# Fitting a minibinder to a signal transduction protein, one side chain at a time

Our starting design is an 86-residue helical minibinder that rests its third helix against a signal transduction protein. All structures and outcomes here come from computation, not from experiment.

Target sequence: MGVDNTPVEKLMSTDLLTVTPDTDISEAAAILLDEGVGSLIVLDTEENLAGVLTSTDFVAVVSGDHSSYSGTVRDHMTQNVLTVPSTATLHDVAVKMIREDVQHLPVASNKNEIVGMVSATDLTAQLTYMGSSGTD

Starting binder: SLNEEEREEKREELEEKMKELIEKIEDAMENGDEDIEEIKEEYEELKEEFKEFKESINLEDINTQDAIFLLRYMHLKQFYLILLLI

Backbone model:
Amino acid sequence: MGVDNTPVEKLMSTDLLTVTPDTDISEAAAILLDEGVGSLIVLDTEENLAGVLTSTDFVAVVSGDHSSYSGTVRDHMTQNVLTVPSTATLHDVAVKMIREDVQHLPVASNKNEIVGMVSATDLTAQLTYMGSSGTD
Amino acid sequence: SLNEEEREEKREELEEKMKELIEKIEDAMENGDEDIEEIKEEYEELKEEFKEFKESINLEDINTQDAIFLLRYMHLKQFYLILLLI
């Protein structure tokens, strides 16, 4: 309980970094490195959510059997994207990240438009800050 | 399963192990001369203890301290995977 039921929209990043399914995987990697982010949102040409691509996806591809890191985002992205509503609490988001073993969750409006992204790193820092204030 | 007091003690024990392992991973990334196999063994041991701890928790009613702990382990896992890449 310890958290004030703060909605995720208060924490989420709204400066979304996006690529398309046809973006070269090497170009997507460069964006992750240059911007210092852990994930990219993949939008199709009509700006609909097509997937999510994370730095962990690159690590899994490289450390797996054989992979084509010369392909496109479409070849490597996660297509069944889990999201949270903007009104979800930080607690709800933490539970979903832990249950689903994901470190990034796009935040969707009530019209299913992607309005933000929340990372496990930022969530952990916020929960730690809130939890440290009240005792010894 | 563990009672709340026992779970808190176990959490603190595992947090210390995580901090130590994170430092070893960071040193290995910077210097490249750390024993990667030792880090792998410690990670696999910690992974099993983490799994056991997670099974003792009802996620729907997780308290904030346990949530922070589990999220920190997910971060350690990412660090470890990056180390394996290099």

Along that helix, the binder's Ile68, Leu70, Leu71 and Met74 cover a largely hydrophobic surface that includes the target's Met97, Ile98, Leu123 and Leu127. The binder's Lys77 forms a salt bridge with target Asp101, and its Leu81 and Leu85 reach target Val59 and Val62. From the second helix and the following loop, binder Lys54 and Leu59 also meet target Ile98.

Each mutant below makes one swap in the current lead, meaning the best design so far, and is compared with it.

## Along the third helix

Is there any binding benefit from tyrosine in place of the binder's Leu71?

Prediction: None. It's a major liability. Leucine nestles among the target's Met97, Ile98, Leu123 and Thr124, whereas the tyrosine mutant cannot be placed on the target with confidence. A rigid ring tipped with a hydroxyl is probably too long and too polar for this hydrophobic site.

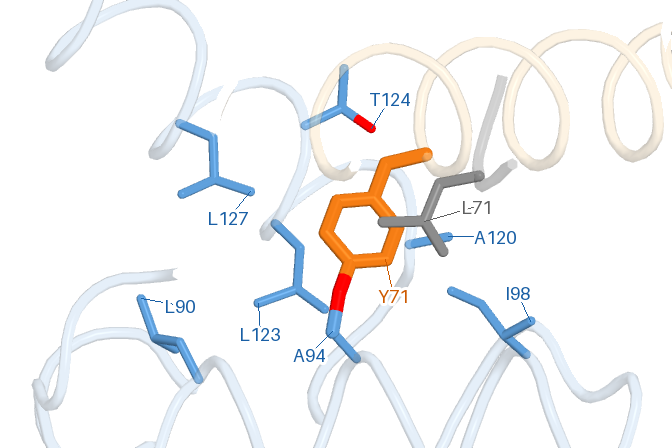
Tyrosine (orange) in place of binder Leu71 (gray), with target residues in blue, including Ile98, Leu123 and Thr124. Each close-up shows one of several predicted models, with close polar atoms joined by dashes; some don't hold up in repeat predictions, and the text doesn't count them.

Is binding lost with tyrosine in place of the binder's Ala67?

Prediction: Yes, binding declines sharply. The alanine only grazes target Ala94 and Ile98, and with tyrosine no reliable arrangement of the complex emerges. A light contact need not mean much free space, and the ring likely needs more room than there is.

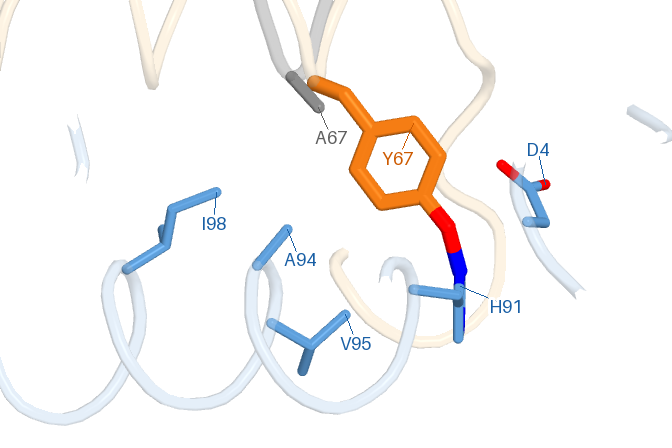
Tyrosine in place of binder Ala67, near target His91, Ala94 and Ile98.

Gain, loss or neutral for binding: isoleucine in place of the binder's Leu85?

Prediction: Neutral. Leucine rests on target Val62, while isoleucine meets Val59 and Ser63 instead. Near the helix's end, one aliphatic contact seems about as useful as another. The lead keeps its leucine.

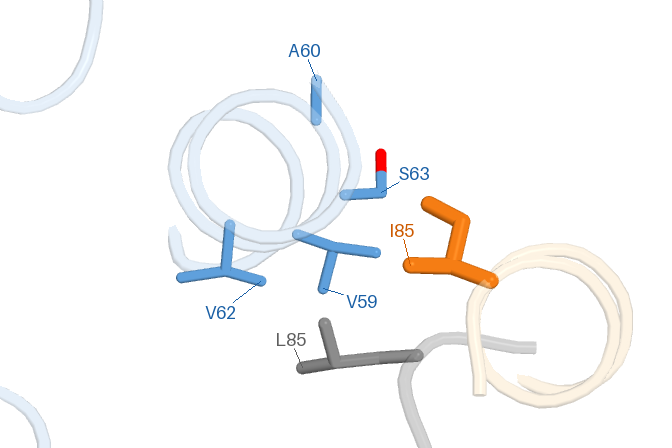
Isoleucine in place of binder Leu85, beside target Val59, Val62 and Ser63.

Does binding benefit from tyrosine in place of the binder's His75?

Prediction: No benefit, no harm. Histidine brushes target Gln103 and Thr121, and tyrosine brushes only Gln103. Neither ring engages much, which may explain the tie, although a hydrogen bond from the backbone of binder Ile62 to target His91 disappears. Histidine stays.

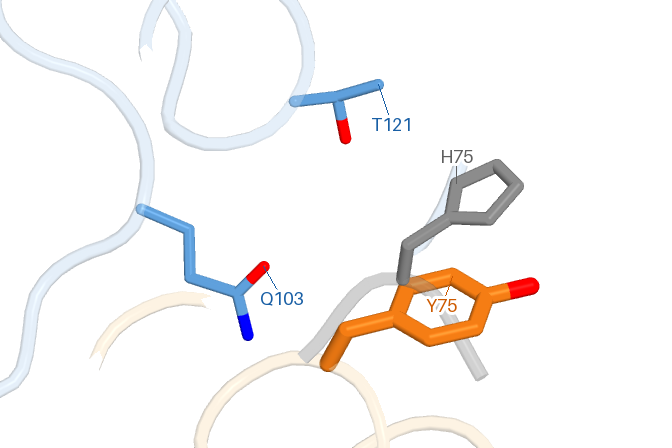
Tyrosine in place of binder His75, with target Gln103 and Thr121.

Is binding lost with methionine in place of the binder's Ile68?

Prediction: Yes, and by a wide margin. Isoleucine lies against target Leu127 and Thr128, but the methionine mutant has no dependable docked position. Both residues are hydrophobic, so the compact, branched shape may matter more than greasiness alone.

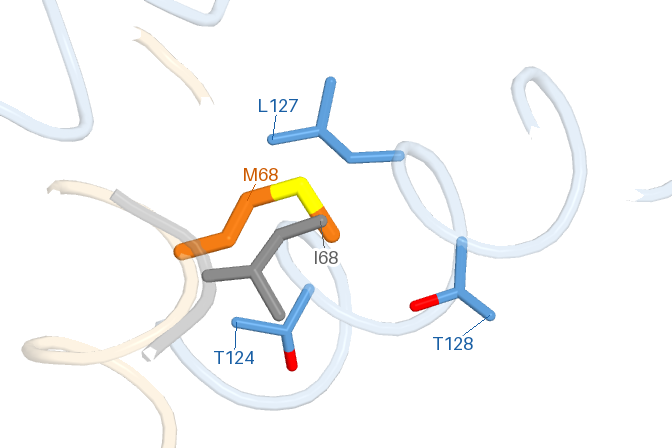
Methionine in place of binder Ile68, near target Thr124, Leu127 and Thr128.

Is leucine in place of the binder's Met74 a gain, a loss or neutral?

Prediction: A gain, and this mutant becomes the current lead. Methionine stretches across the target's Met97, Ile98 and Asp101 to Gln103, with a backbone hydrogen bond to Gln103. Leucine keeps Met97 and Asp101 and picks up Ala120.

Nearby, binder Lys77 adds a hydrogen bond to the backbone of target Asp101, and binder Leu81 reaches target Ser55. The shorter side chain may let the helix settle better, even though the binder's Ile62 and Arg72 lose their hydrogen bonds to target His91 and Thr128.

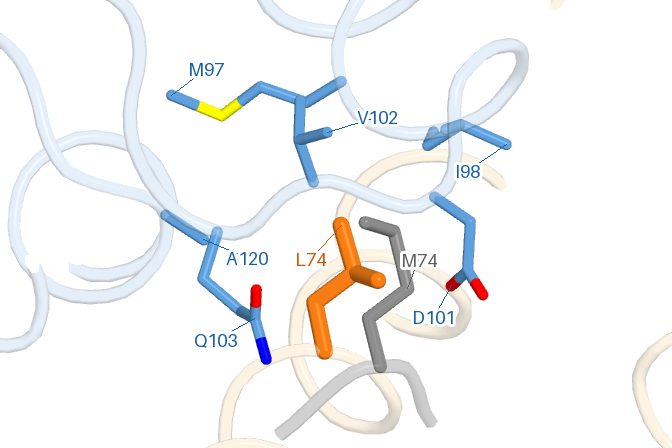
Leucine in place of binder Met74, among target Met97, Ile98, Asp101, Gln103 and Ala120.

## The first helix, the hydrophobic patch and the Asp101 edge

Any binding benefit from leucine in place of the binder's Met18?

Prediction: None. It's a liability. Neither residue at this first-helix position makes lasting contact with the target. Binder Ile68 gains contact with target Thr128, but binder Lys77 loses its bond to the Asp101 backbone and binder Leu84 leaves target Val59. The effect is presumably indirect, perhaps through how the binder's helices fit together.

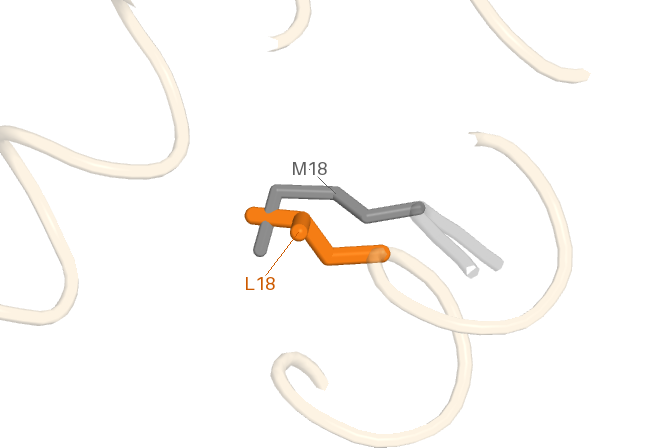
Leucine in place of binder Met18, with no target residue close enough to draw.

Is binding lost with lysine in place of the binder's Leu71?

Prediction: Yes, it falls steeply. Leucine's contacts around target Ile98 and Leu123 give way to a complex too uncertain to interpret. Burying a charge among nonpolar side chains is generally costly, and that is the likely trouble here.

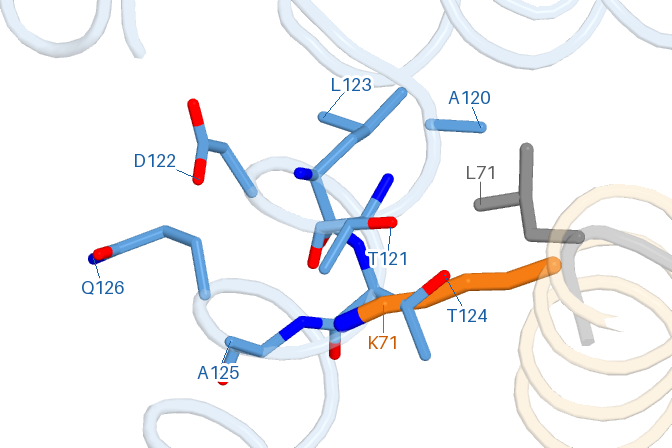
Lysine in place of binder Leu71, laid onto the earlier design's pose near target Ala120, Leu123 and Thr124.

Gain, loss or neutral: lysine in place of the binder's Tyr73?

Prediction: A loss. Tyrosine hardly meets target Asp101, while lysine forms a salt bridge with it. The binder's Ile68 and Leu74 also gain contacts, with target Thr128 and Gln103 respectively. Farther along, however, binder Leu81 leaves target Ser55 and Val59, and binder Leu84 also leaves Val59. The new charge pair apparently fails to pay for the looser end of the helix.

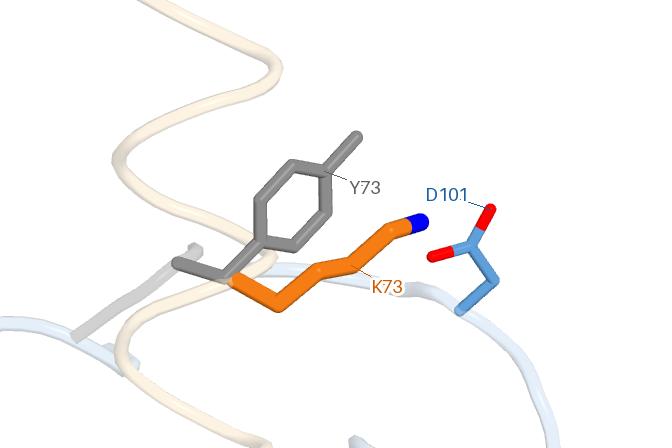
Lysine in place of binder Tyr73, beside target Asp101.

Does binding benefit from leucine in place of the binder's Lys77?

Prediction: No. It's a serious liability. Lysine forms a salt bridge with target Asp101, hydrogen-bonds to its backbone and lies against Gln103. Leucine can make neither polar interaction and only skims Gln103. Binder Lys54 takes up a salt bridge with Asp101, but that seems a poor substitute, and binder Leu85 loses target Phe58 and Val59.

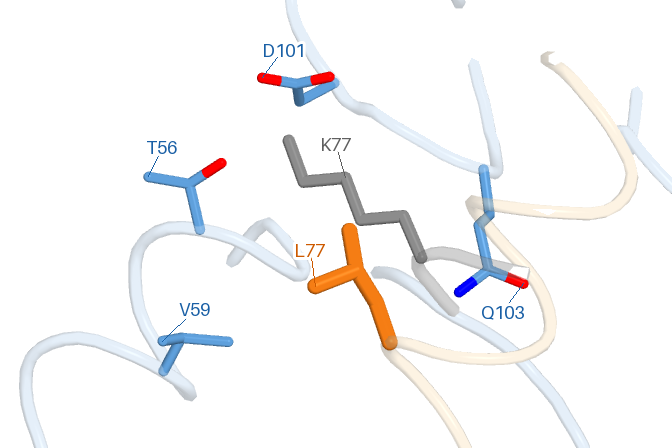
Leucine in place of binder Lys77, near target Asp101 and Gln103.

Is binding lost with phenylalanine in place of the binder's Leu71?

Prediction: Yes, binding declines, though less than with tyrosine or lysine. The ring keeps leucine's contacts with target Met97, Ile98 and Leu123, adds Ala94 and Ala120, and gives up Thr124. The site appears to accommodate a nonpolar ring while favoring leucine's size and shape.

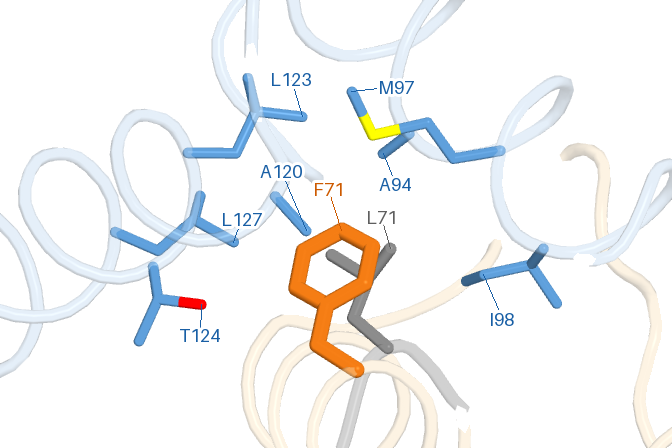
Phenylalanine in place of binder Leu71, among target Ala94, Met97, Ile98, Ala120 and Leu123.

How should we label threonine in place of the binder's Ala67: gain, loss or neutral?

Prediction: A gain, so threonine joins Leu74 in the current lead. Alanine grazes target Ile98, and threonine extends that light touch to Ala94 and Leu127. Binder Leu74 now meets target Ile98, while binder Leu71 loses Met97. Given the tyrosine result, this looks like a small gap that welcomes only a little extra volume.

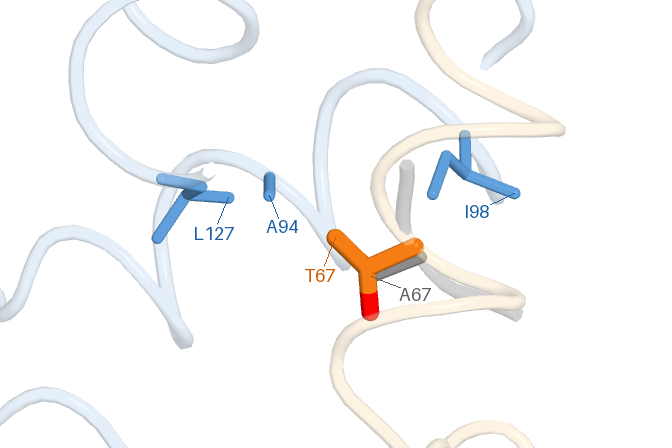
Threonine in place of binder Ala67, near target Ala94, Ile98 and Leu127.

Any binding benefit from arginine in place of the binder's Lys77?

Prediction: None. It's a liability. Arginine preserves the salt bridge with target Asp101 and hydrogen-bonds to Gln103, but lacks lysine's bond to the Asp101 backbone. Elsewhere, binder Leu71 trades target Ala120 for Met97, and binder His75 leans on target Thr121. With leucine faring worse still, the inference is that both the charge and lysine's particular geometry count.

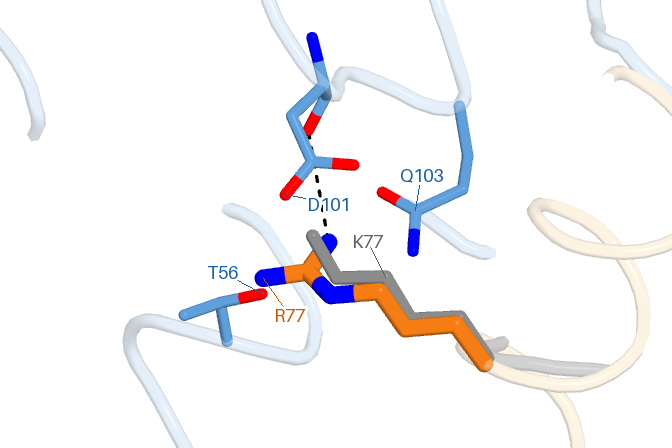
Arginine in place of binder Lys77, with target Thr56, Asp101 and Gln103.

## The loop before the third helix

Is binding lost with serine in place of the binder's Glu60?

Prediction: Yes, it drops substantially. Neither side chain stays in touch with the target, and the only interface change is a lost hydrogen bond between binder Gln78 and target Gln103. The contacts don't explain so large an effect.

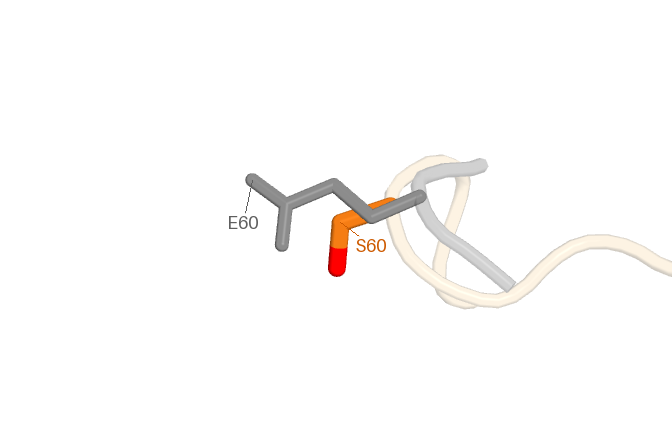
Serine in place of binder Glu60, with no target residue near enough to show.

Gain, loss or neutral: phenylalanine in place of the binder's Leu59?

Prediction: Neutral. Leucine rests against target Ile98 and Arg99, and phenylalanine keeps both while reaching Val95. This spot seems to have room for either hydrophobic shape, without rewarding the larger one. Leucine remains.

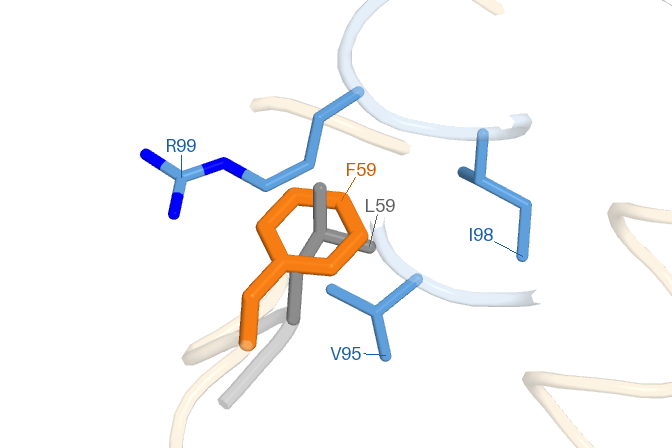
Phenylalanine in place of binder Leu59, beside target Val95, Ile98 and Arg99.

Does binding benefit from phenylalanine in place of the binder's Asp61?

Prediction: No. It's a liability. Neither residue holds a contact with the target, and binder Gln78 again loses its hydrogen bond to target Gln103. The acidic side chain may help shape the loop, but the contacts leave the cause open.

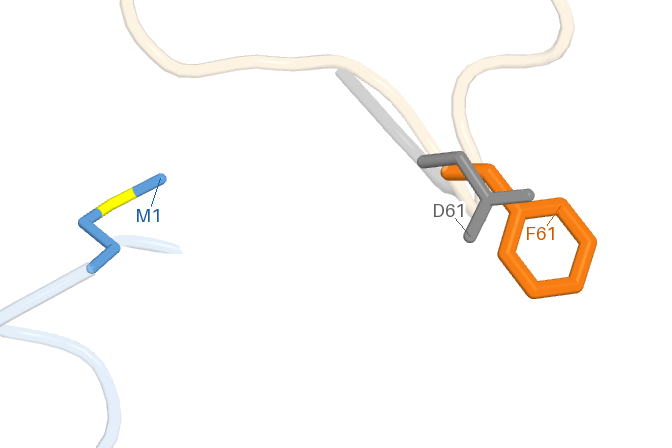
Phenylalanine in place of binder Asp61, with target Met1.

## Facing the target's helix at Ala120

Is binding lost with leucine in place of the binder's His75?

Prediction: No, it's preserved. In the current lead, histidine hydrogen-bonds to target Thr121. Leucine instead lies across Ala120, Thr121 and Thr124, while the binder's Leu71 and Leu74 both lose Ala120. The gains and losses appear to cancel, and the lead is unchanged.

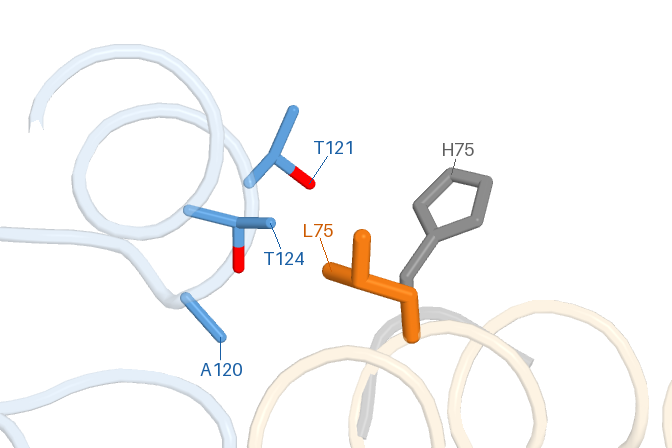
Leucine in place of binder His75, against target Ala120, Thr121 and Thr124.

Gain, loss or neutral: isoleucine in place of the binder's His75?

Prediction: A gain, making this the current lead. Isoleucine also exchanges the hydrogen bond for contact with target Ala120, Thr121 and Thr124. This time binder Leu71 keeps Ala120, and only Leu74 lets go. Since tyrosine and leucine both tie with histidine, the advantage probably comes from isoleucine's shape, branched close to the backbone, which covers the patch without displacing Leu71.

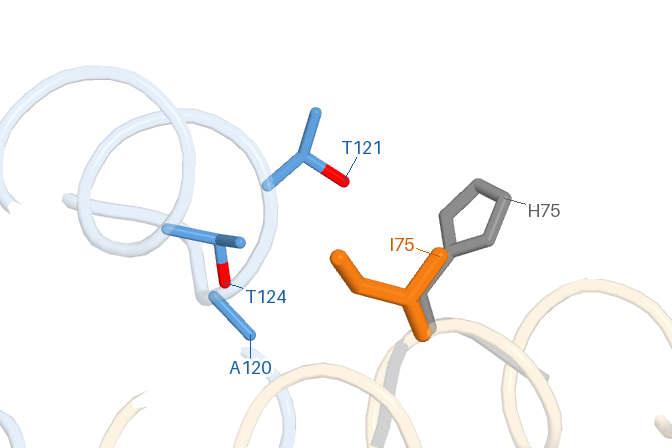
Isoleucine in place of binder His75, against target Ala120, Thr121 and Thr124.

Any binding benefit from serine in place of the binder's Leu71?

Prediction: None. It's a severe liability. Leucine here touches target Ala94, Ile98, Ala120, Leu123 and Thr124, and serine retains only Thr124. A small polar side chain likely leaves the hydrophobic site unfilled.

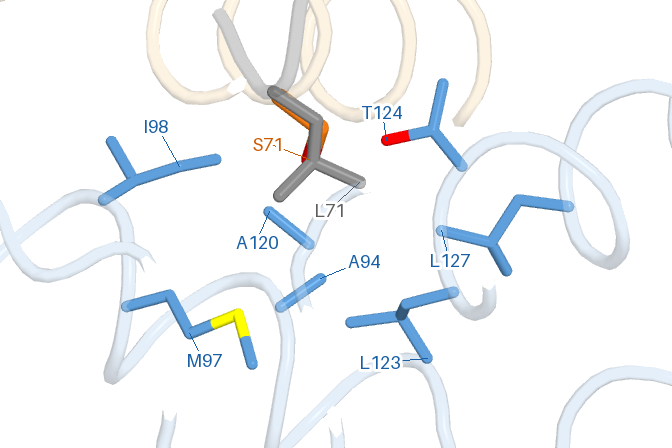
Serine in place of binder Leu71, among target Ala94, Ile98, Ala120, Leu123 and Thr124.

## The whole interface

The best design carries three swaps: leucine in place of Met74, threonine in place of Ala67 and isoleucine in place of His75. Its interface is modelled with confidence, and it is predicted to bind far better than the starting design.

Final binder: SLNEEEREEKREELEEKMKELIEKIEDAMENGDEDIEEIKEEYEELKEEFKEFKESINLEDINTQDTIFLLRYLILKQFYLILLLI

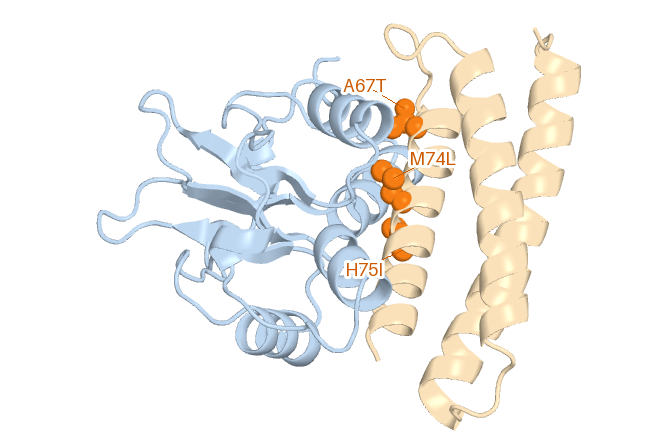
The final complex, with the target in pale blue, the binder in pale orange and the changed side chains as orange spheres.

For this target, the predictions favor closely fitted aliphatic side chains along the binder's third helix. Leucine suits position 71, facing the target's Ile98 and Leu123, where the aromatic, charged and small polar alternatives all fare worse. Around it, they favor isoleucine at 68 against target Leu127, leucine at 74 against Met97 and Ile98, and isoleucine at 75 against Ala120, Thr121 and Thr124. Position 67 does best with a modest threonine.

At the polar edge, the favored residue is lysine at binder position 77, meeting both the side chain and the backbone of target Asp101. Beyond it, the binder's Leu81 through Ile86 provide hydrophobic contacts around target Leu33 and Val59. Binder positions 85 and 59 each tolerate the other hydrophobic residue tried.

The predictions argue against a bulky ring at binder position 67, methionine's flexibility at 68 or 74, and a lysine at 73 that gains a salt bridge while the helix's end loosens. They also favor keeping the binder's Met18, Glu60 and Asp61, a reminder that residues with no lasting target contact can still matter.